User: An arginine, flanked by lysine and leucine side chains, projects from a helical face of prefoldin subunit 5 (PFD5) of Arabidopsis thaliana. How does this antibody Fv sit against that face?

Target: MASSSSRGEMEKMGIDQLKALKEQADLEVNLLQDSLNNIRTATVRLDAAAAALNDLSLRPQGKKMLVPLTASLYVPGTLDEADKVLVDIGTGYFIEKTMDDGKDYCQRKINLLKSNFDQLFEVAAKKKSVADEAGMVLQAKVKQLTAATTS

Starting Fv: VH: EVQLVESGGGLVRPGRSLRLSCTVSGFTFGDYTMSWVRQAPGKGLEWISYIRSKAYLYQTEYAASVKGRFTISRDDSKNIAYLQMNSLKTEDTAVYYCARDRGEDIYFEDYFDLWGQGTTVTVSS VL: DIQMTQSPSSLSASVGDRVTITCRTSQGISSALAWYQQKPGKAPKLLIFSASFLESGVPSRFSGSGSGTVFTLTISSLQPEDFAAYYCQQFLSYPYTFGQGTRLEIK

Predicted starting complex, target first:
Amino acid sequence: MASSSSRGEMEKMGIDQLKALKEQADLEVNLLQDSLNNIRTATVRLDAAAAALNDLSLRPQGKKMLVPLTASLYVPGTLDEADKVLVDIGTGYFIEKTMDDGKDYCQRKINLLKSNFDQLFEVAAKKKSVADEAGMVLQAKVKQLTAATTS
Amino acid sequence: EVQLVESGGGLVRPGRSLRLSCTVSGFTFGDYTMSWVRQAPGKGLEWISYIRSKAYLYQTEYAASVKGRFTISRDDSKNIAYLQMNSLKTEDTAVYYCARDRGEDIYFEDYFDLWGQGTTVTVSS
Amino acid sequence: DIQMTQSPSSLSASVGDRVTITCRTSQGISSALAWYQQKPGKAPKLLIFSASFLESGVPSRFSGSGSGTVFTLTISSLQPEDFAAYYCQQFLSYPYTFGQGTRLEIK
């Protein structure tokens, strides 16, 4: 609905206005795409963490494992307390929580990430449609201008 | 040292304008959503507005009580957040806090883990 | 708008007491709830986020629980520095709303 209403307004715009509209929409799509990629990456990481917490709850003894410090850095460690975990609080710092609280935290964050992905994806799709439509109107106006000046 | 320092408060008459500033140091300002929260004398807390980071297109939202009158903005190169308050009313009298909003990350969870000391705005005749 | 109601509005307690403050919401917010402490003349301080997660630097005597529409903040053994106002806040959706506050006073 907004797209079809915007088409009529686009056809009234000058070539410079359409170029600016398309450039802004393209920039916004690119920024949103980066954010969507970050959400996808975080979801994979949290799924892996939730799986690891599940595995730890089945084997509470001093088993050696790789303990994440950051998304790309791990250290060897041993499970010291079976019911405690360190939870990433989103600033590079971790806090201690029970195993059950850690599982709940991961699941809630995963649900938020999936919901946020869907919402941002719809926004990105809408802005992509604006960019594509502006591009088509721009192309038509340039062809019309070129046809008028070819002689 | 991590700090948020508000400034720009004062006494103004109804209908006038005031701009608050929040100067940030000690963290990467451009990565965070920033919020304004106010507290009328002897009253509770009221969220006013947020502004997202560049990654989320500087999107803003406002409480109904201020929408259309207040404008939040930011200058990432100077590490400053602003609240432009127009058409001030006596009910806008409050301490205004800027706050680091945890909604800066991909979770959009707008709770406030760092607060400034506040700046007082008094709107009276 | 999601309405937040705290109970009690105020209470008196002695050092060493166990205190529980309740926050009720007008609709389900899952675990999207934070608790703040505010001392007179000072800015609020985050205590608990996501209903039950303790913010860094907050003493372990503070704990949070609940999901959905009923949440509690518990202080297991009151200390002199805990006498303050306490606020809950939902962060499920804007406008983000706070409870009216609970004032905890020394008995």

Reply: Every structure and outcome here reflects what a structure prediction model makes of the interface, and none is a laboratory measurement. Numbering runs sequentially along each chain, with no antibody scheme.

The arginine is target Arg108. It forms hydrogen bonds with VL Ser31 and Ser50, and both it and its neighbour Lys109 form salt bridges with VH Glu109. VH Ile106, Tyr107 and Phe108 lie across the leucine-rich helices around target Asn116. VH Ala55, Tyr56 and Leu57 meet the stretch from target Glu28 to Ser35, while VL Phe53 rests near target Ile95.

User: What happens with VH leucine 57 to glutamate and VH glutamine 59 to alanine, both in CDR-H2?

Reply: The pair is predicted to weaken binding. VH Leu57 lies against target Glu28, Leu31 and Leu32, while VH Gln59 has no consistent partner. The mutant cannot be placed with confidence. A carboxylate may be ill suited to two leucines and another acid, but the two mutations are not separated. The starting design remains the incumbent, the best so far and the basis of the next round.

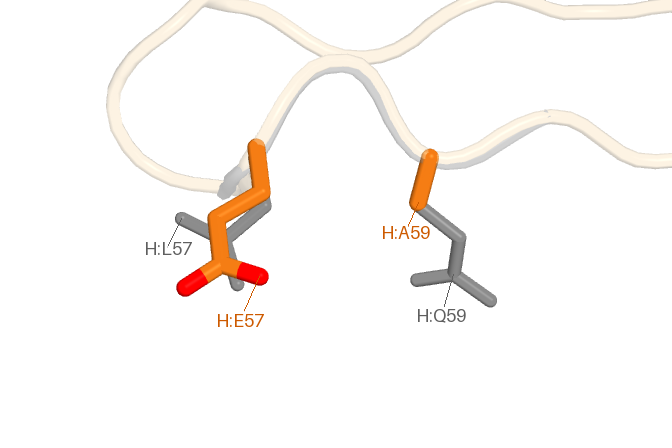
VH leucine 57 to glutamate and glutamine 59 to alanine, with the old binder overlaid on the new pose; close-ups show old side chains gray, new ones orange and target residues blue, though none is near enough to draw here. Only one of the repeated predictions is pictured each time, with dashes for its possible hydrogen bonds; the text counts only contacts that most of the models share.

User: And VH glutamine 59 to valine, with VH tyrosine 107 to leucine in CDR-H3?

Reply: This variant scores below the incumbent and is dropped. VH Tyr107 contacts target Leu46, Lys109 and Leu113 and makes a backbone hydrogen bond with Asn116. Leucine may fill that space less well than a broad ring, but there is no reliable pose to check, and the valine could contribute.

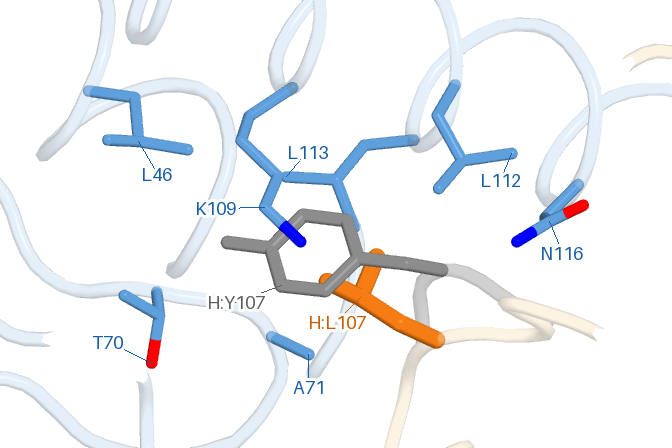
VH tyrosine 107 to leucine, with target residues including Leu46, Lys109, Leu113 and Asn116.

User: What about VH glutamine 59 to isoleucine and VH phenylalanine 108 to tryptophan?

Reply: Predicted affinity increases, and both mutations enter the incumbent. In CDR-H3, Trp108 keeps the phenylalanine's contacts with target Asn116 and Leu120 and adds Gln119. VH Ile59 just grazes target Gln119, Leu120 and Val123. Elsewhere, VL Phe49 loosens from target Ile89, and VL Phe53 from target Val87. Both new side chains bring nonpolar surface to the same stretch of helix, which plausibly explains their joint gain.

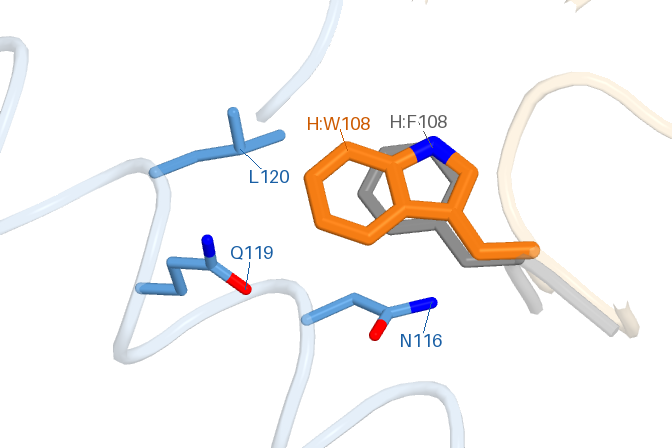
VH phenylalanine 108 to tryptophan, beside target Asn116, Gln119 and Leu120.

User: How do VH alanine 55 to serine, in CDR-H2, and VL phenylalanine 53 to methionine, in CDR-L2, fare?

Reply: Together they are computed to be unfavorable, so neither is kept. VH Ala55 has a backbone hydrogen bond with target Ser35, whereas the serine only brushes that area. VL Phe53 touches target Ile89, Ile95, Lys97 and Tyr105, and the methionine meets Ile89 and Tyr93. VH Leu57 and Ile59 gain packing, but VH Trp108 and Glu109 lose some. The cost may lie in that wider shift and cannot be assigned to either mutation.

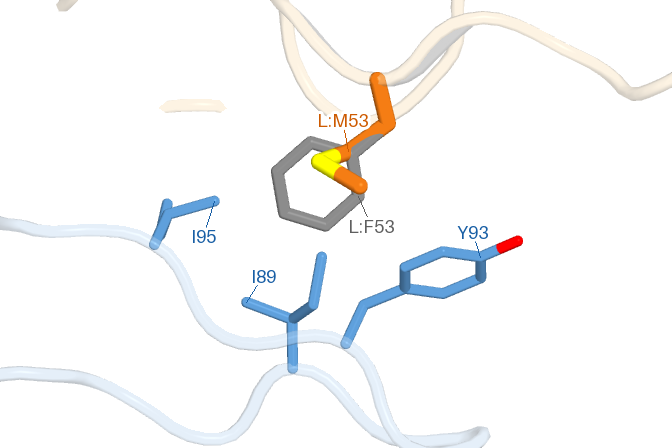
VL phenylalanine 53 to methionine near target Ile89, Tyr93 and Ile95, with the old binder overlaid on the new pose.

User: What comes of VH leucine 57 to glycine with VL phenylalanine 53 to isoleucine?

Reply: The combination is predicted to strengthen binding and becomes the incumbent. VH Leu57, by now against target Glu28, Leu32 and Lys127, gives way to a glycine that hardly reaches the surface. VL Ile53 keeps the aliphatic partners, target Ile89 and Ile95. VH Ile59 settles onto target Gln119 and Leu120, although VH Trp108 and Glu109 shed some packing and VL Ser50 loses its hydrogen bond to target Arg108. Glycine may let CDR-H2 seat differently, or isoleucine may suit its greasy patch; this round cannot tell them apart.

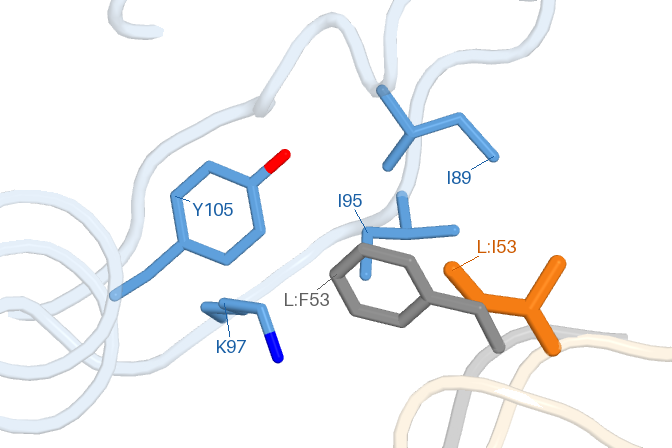
VL phenylalanine 53 to isoleucine, with target Ile89, Ile95, Lys97 and Tyr105.

User: And VH glycine 57 to leucine together with VH tyrosine 107 to tryptophan?

Reply: Predicted affinity decreases sharply, and the incumbent stands. VH Gly57 skims target Leu32, Leu120 and Val123, and VH Tyr107 still lies among target Leu46, Lys109 and Leu113. Both positions gain bulk, but without a trustworthy pose it is unclear which matters.

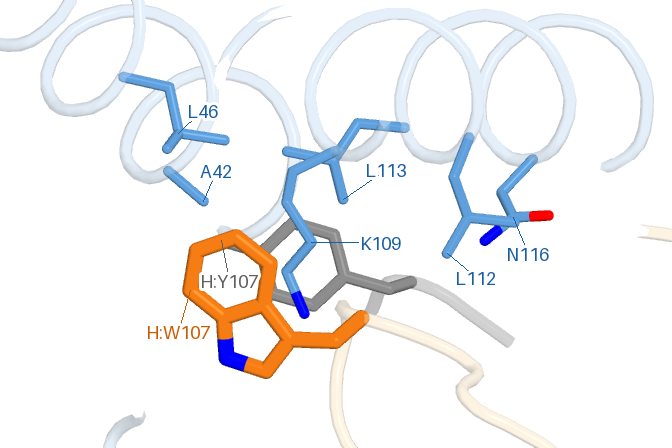
VH tyrosine 107 to tryptophan, with target residues including Leu46, Lys109, Leu112 and Leu113.

User: What does VH isoleucine 106 to phenylalanine do alone?

Reply: It scores far below the incumbent and is discarded. This CDR-H3 isoleucine nestles against target Asn38, Ile39 and Leu113, with a backbone hydrogen bond to Asn116. Phenylalanine yields no dependable arrangement, so hydrophobicity alone seems insufficient here, though the contacts do not show why.

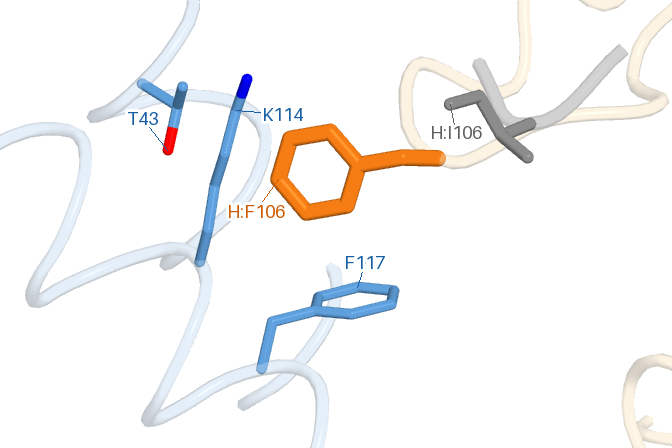
VH isoleucine 106 to phenylalanine near target Thr43, Lys114 and Phe117, with the old binder overlaid on the new pose.

User: How about VL serine 50 to glutamine, in CDR-L2?

Reply: That is predicted to diminish binding greatly, so serine stays. VL Ser50 has no persistent target contact in the incumbent, and the glutamine variant has no convincing placement. The contacts leave this loss unexplained.

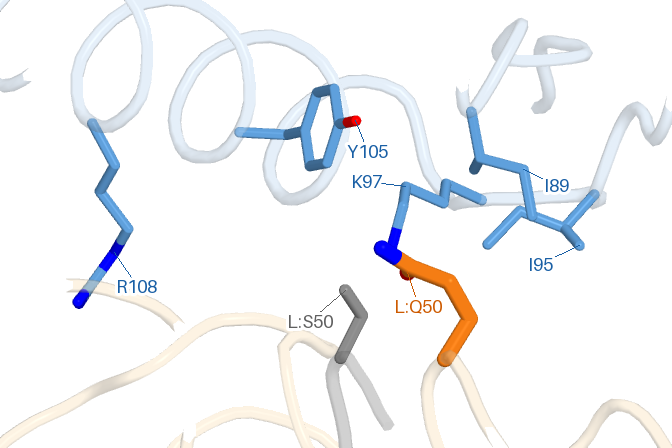
VL serine 50 to glutamine, with target Ile89, Ile95, Lys97, Tyr105 and Arg108.

User: What about VH glycine 57 to leucine with VH glutamate 109 to leucine?

Reply: The pair is computed to be strongly unfavorable and is left behind. In CDR-H3, Glu109 pairs with target Arg108 and Lys109 and leans on Leu112. Leucine cannot form those salt bridges, a likely cost, but the pose is uncertain and VH position 57 changes too.

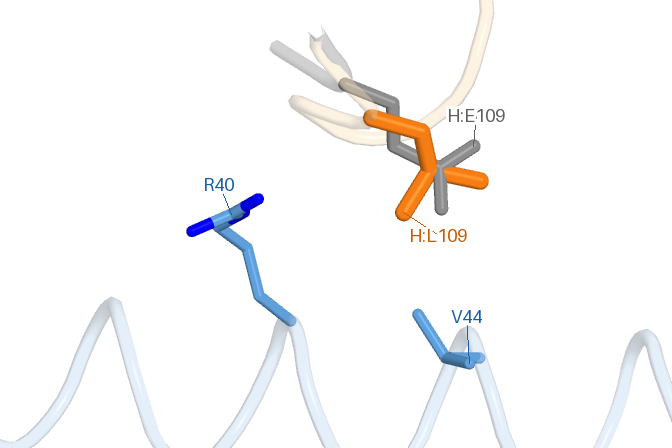
VH glutamate 109 to leucine near target Arg40 and Val44, with the old binder overlaid on the new pose.

User: And VH glycine 57 to leucine with VH isoleucine 59 to lysine?

Reply: This scores far below the incumbent, which is unchanged. VH Ile59 rests on target Gln119, Leu120 and Val123, a largely nonpolar patch that may resist a charge, though no reliable pose confirms it. Each round restoring VH Leu57 fares badly, but always alongside another mutation, so its share is unknown.

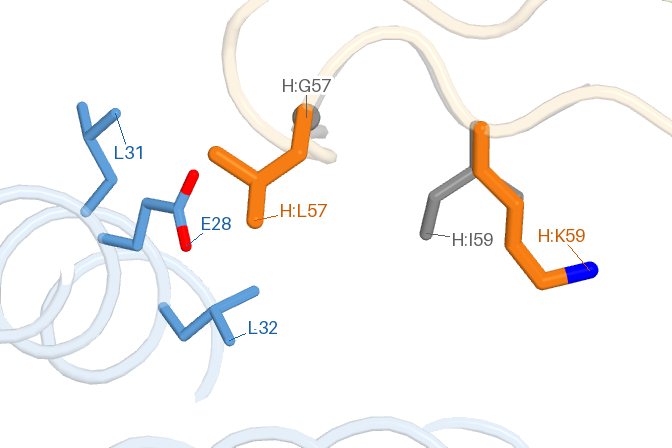
VH glycine 57 to leucine and isoleucine 59 to lysine near target Glu28, Leu31 and Leu32, with the old binder overlaid on the new pose.

User: What happens with VL serine 50 to glutamate?

Reply: It is predicted to boost binding greatly and joins the incumbent. Where serine has no steady partner, VL Glu50 forms a salt bridge with target Arg108, while VL Ser30 gives up packing on that arginine. Acids from both VH and VL now engage it. Since the similarly sized glutamine does so poorly, the negative charge is the likely source of the gain.

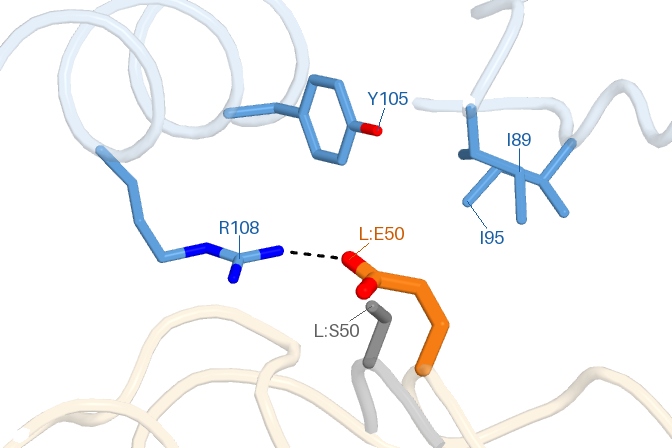
VL serine 50 to glutamate, with target Ile89, Ile95, Tyr105 and Arg108.

User: How does VH isoleucine 106 to tryptophan fare?

Reply: Predicted affinity is about the same, and isoleucine is retained. Tryptophan keeps target Leu113 and exchanges Ile39 for Ala42. VH positions 106 and 107 both lose their backbone hydrogen bonds with target Asn116, perhaps offset by new packing from VH Tyr56 and Tyr107. With this larger ring tolerated, bulk alone cannot explain the phenylalanine result, although that variant lacks VL Glu50.

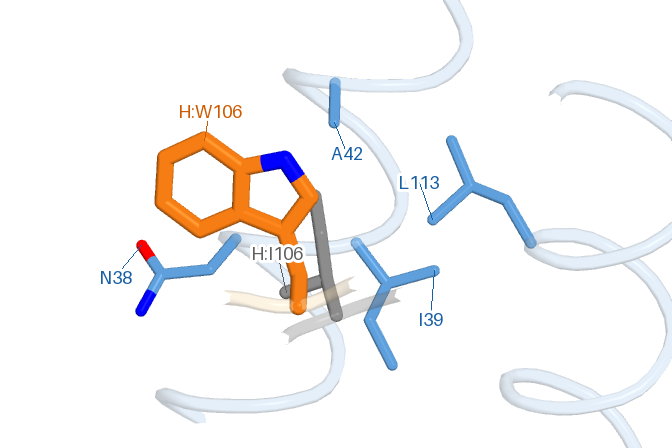
VH isoleucine 106 to tryptophan, among target Asn38, Ile39, Ala42 and Leu113.

User: And VH tyrosine 107 to tryptophan by itself?

Reply: It scores roughly level with the incumbent and is not adopted. The indole preserves the tyrosine's contacts and adds target Leu112, while VH Lys54 slips off target Glu28. This hints that VH Leu57 drives the earlier loss with this tryptophan, but VL Glu50 again makes the backgrounds differ.

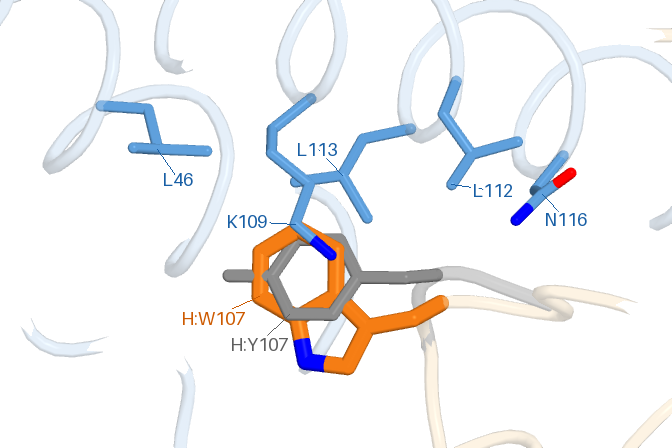
VH tyrosine 107 to tryptophan, beside target Leu46, Lys109, Leu112, Leu113 and Asn116.

User: What about VH tyrosine 107 to phenylalanine, with VL phenylalanine 49 to tyrosine in the framework?

Reply: The pair is computed to be about neutral, so the incumbent holds. VH Phe107 makes the same contacts as tyrosine, suggesting the hydroxyl is dispensable. VL position 49 stays peripheral, lightly touching target Ile89 and now Thr91, and VL Ser31 gains a hydrogen bond to target Arg108.

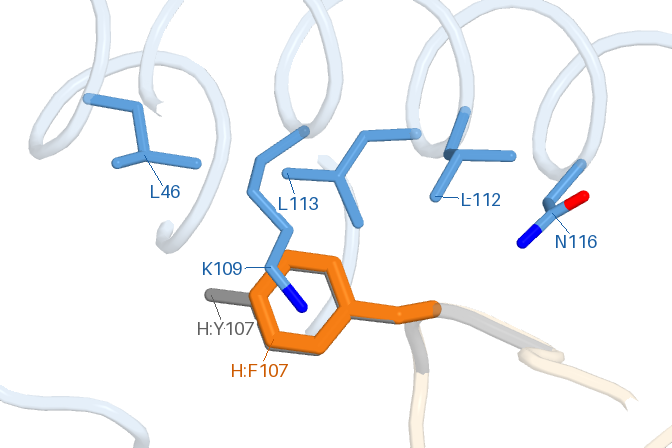
VH tyrosine 107 to phenylalanine, beside target Leu46, Lys109, Leu112, Leu113 and Asn116.

User: Which design ranks highest overall?

Reply: The one carrying VH Gly57, Ile59 and Trp108 with VL Glu50 and Ile53. It scores far above the start, and its interface is predicted with moderate confidence.

Final Fv: VH: EVQLVESGGGLVRPGRSLRLSCTVSGFTFGDYTMSWVRQAPGKGLEWISYIRSKAYGYITEYAASVKGRFTISRDDSKNIAYLQMNSLKTEDTAVYYCARDRGEDIYWEDYFDLWGQGTTVTVSS VL: DIQMTQSPSSLSASVGDRVTITCRTSQGISSALAWYQQKPGKAPKLLIFEASILESGVPSRFSGSGSGTVFTLTISSLQPEDFAAYYCQQFLSYPYTFGQGTRLEIK

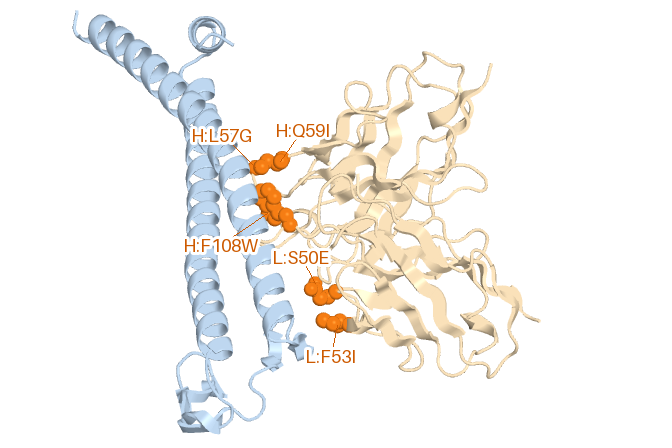
The whole final complex, with the target pale blue, the binder pale orange and side chains that differ from the start as orange spheres.

User: What does this target want from a binder?

Reply: The predictions favor acids around target Arg108 and Lys109: glutamate at VL 50, the clearest single gain, and at VH 109. Along the helices they favor hydrophobic CDR-H3 residues, with isoleucine or tryptophan at VH 106 and an aromatic ring at VH 107. Tryptophan at VH 108 and isoleucine at VH 59 cover the area around target Gln119, with glycine at VH 57 nearby, while isoleucine at VL 53 meets target Ile89 and Ile95. Those four choices are supported only in pairs.

The predictions argue against glutamine at VL 50 and phenylalanine at VH 106. Less certainly, because the mutations come paired, they disfavor glutamate or leucine at VH 57, lysine at VH 59, leucine at VH 107 or 109, and serine at VH 55 combined with methionine at VL 53.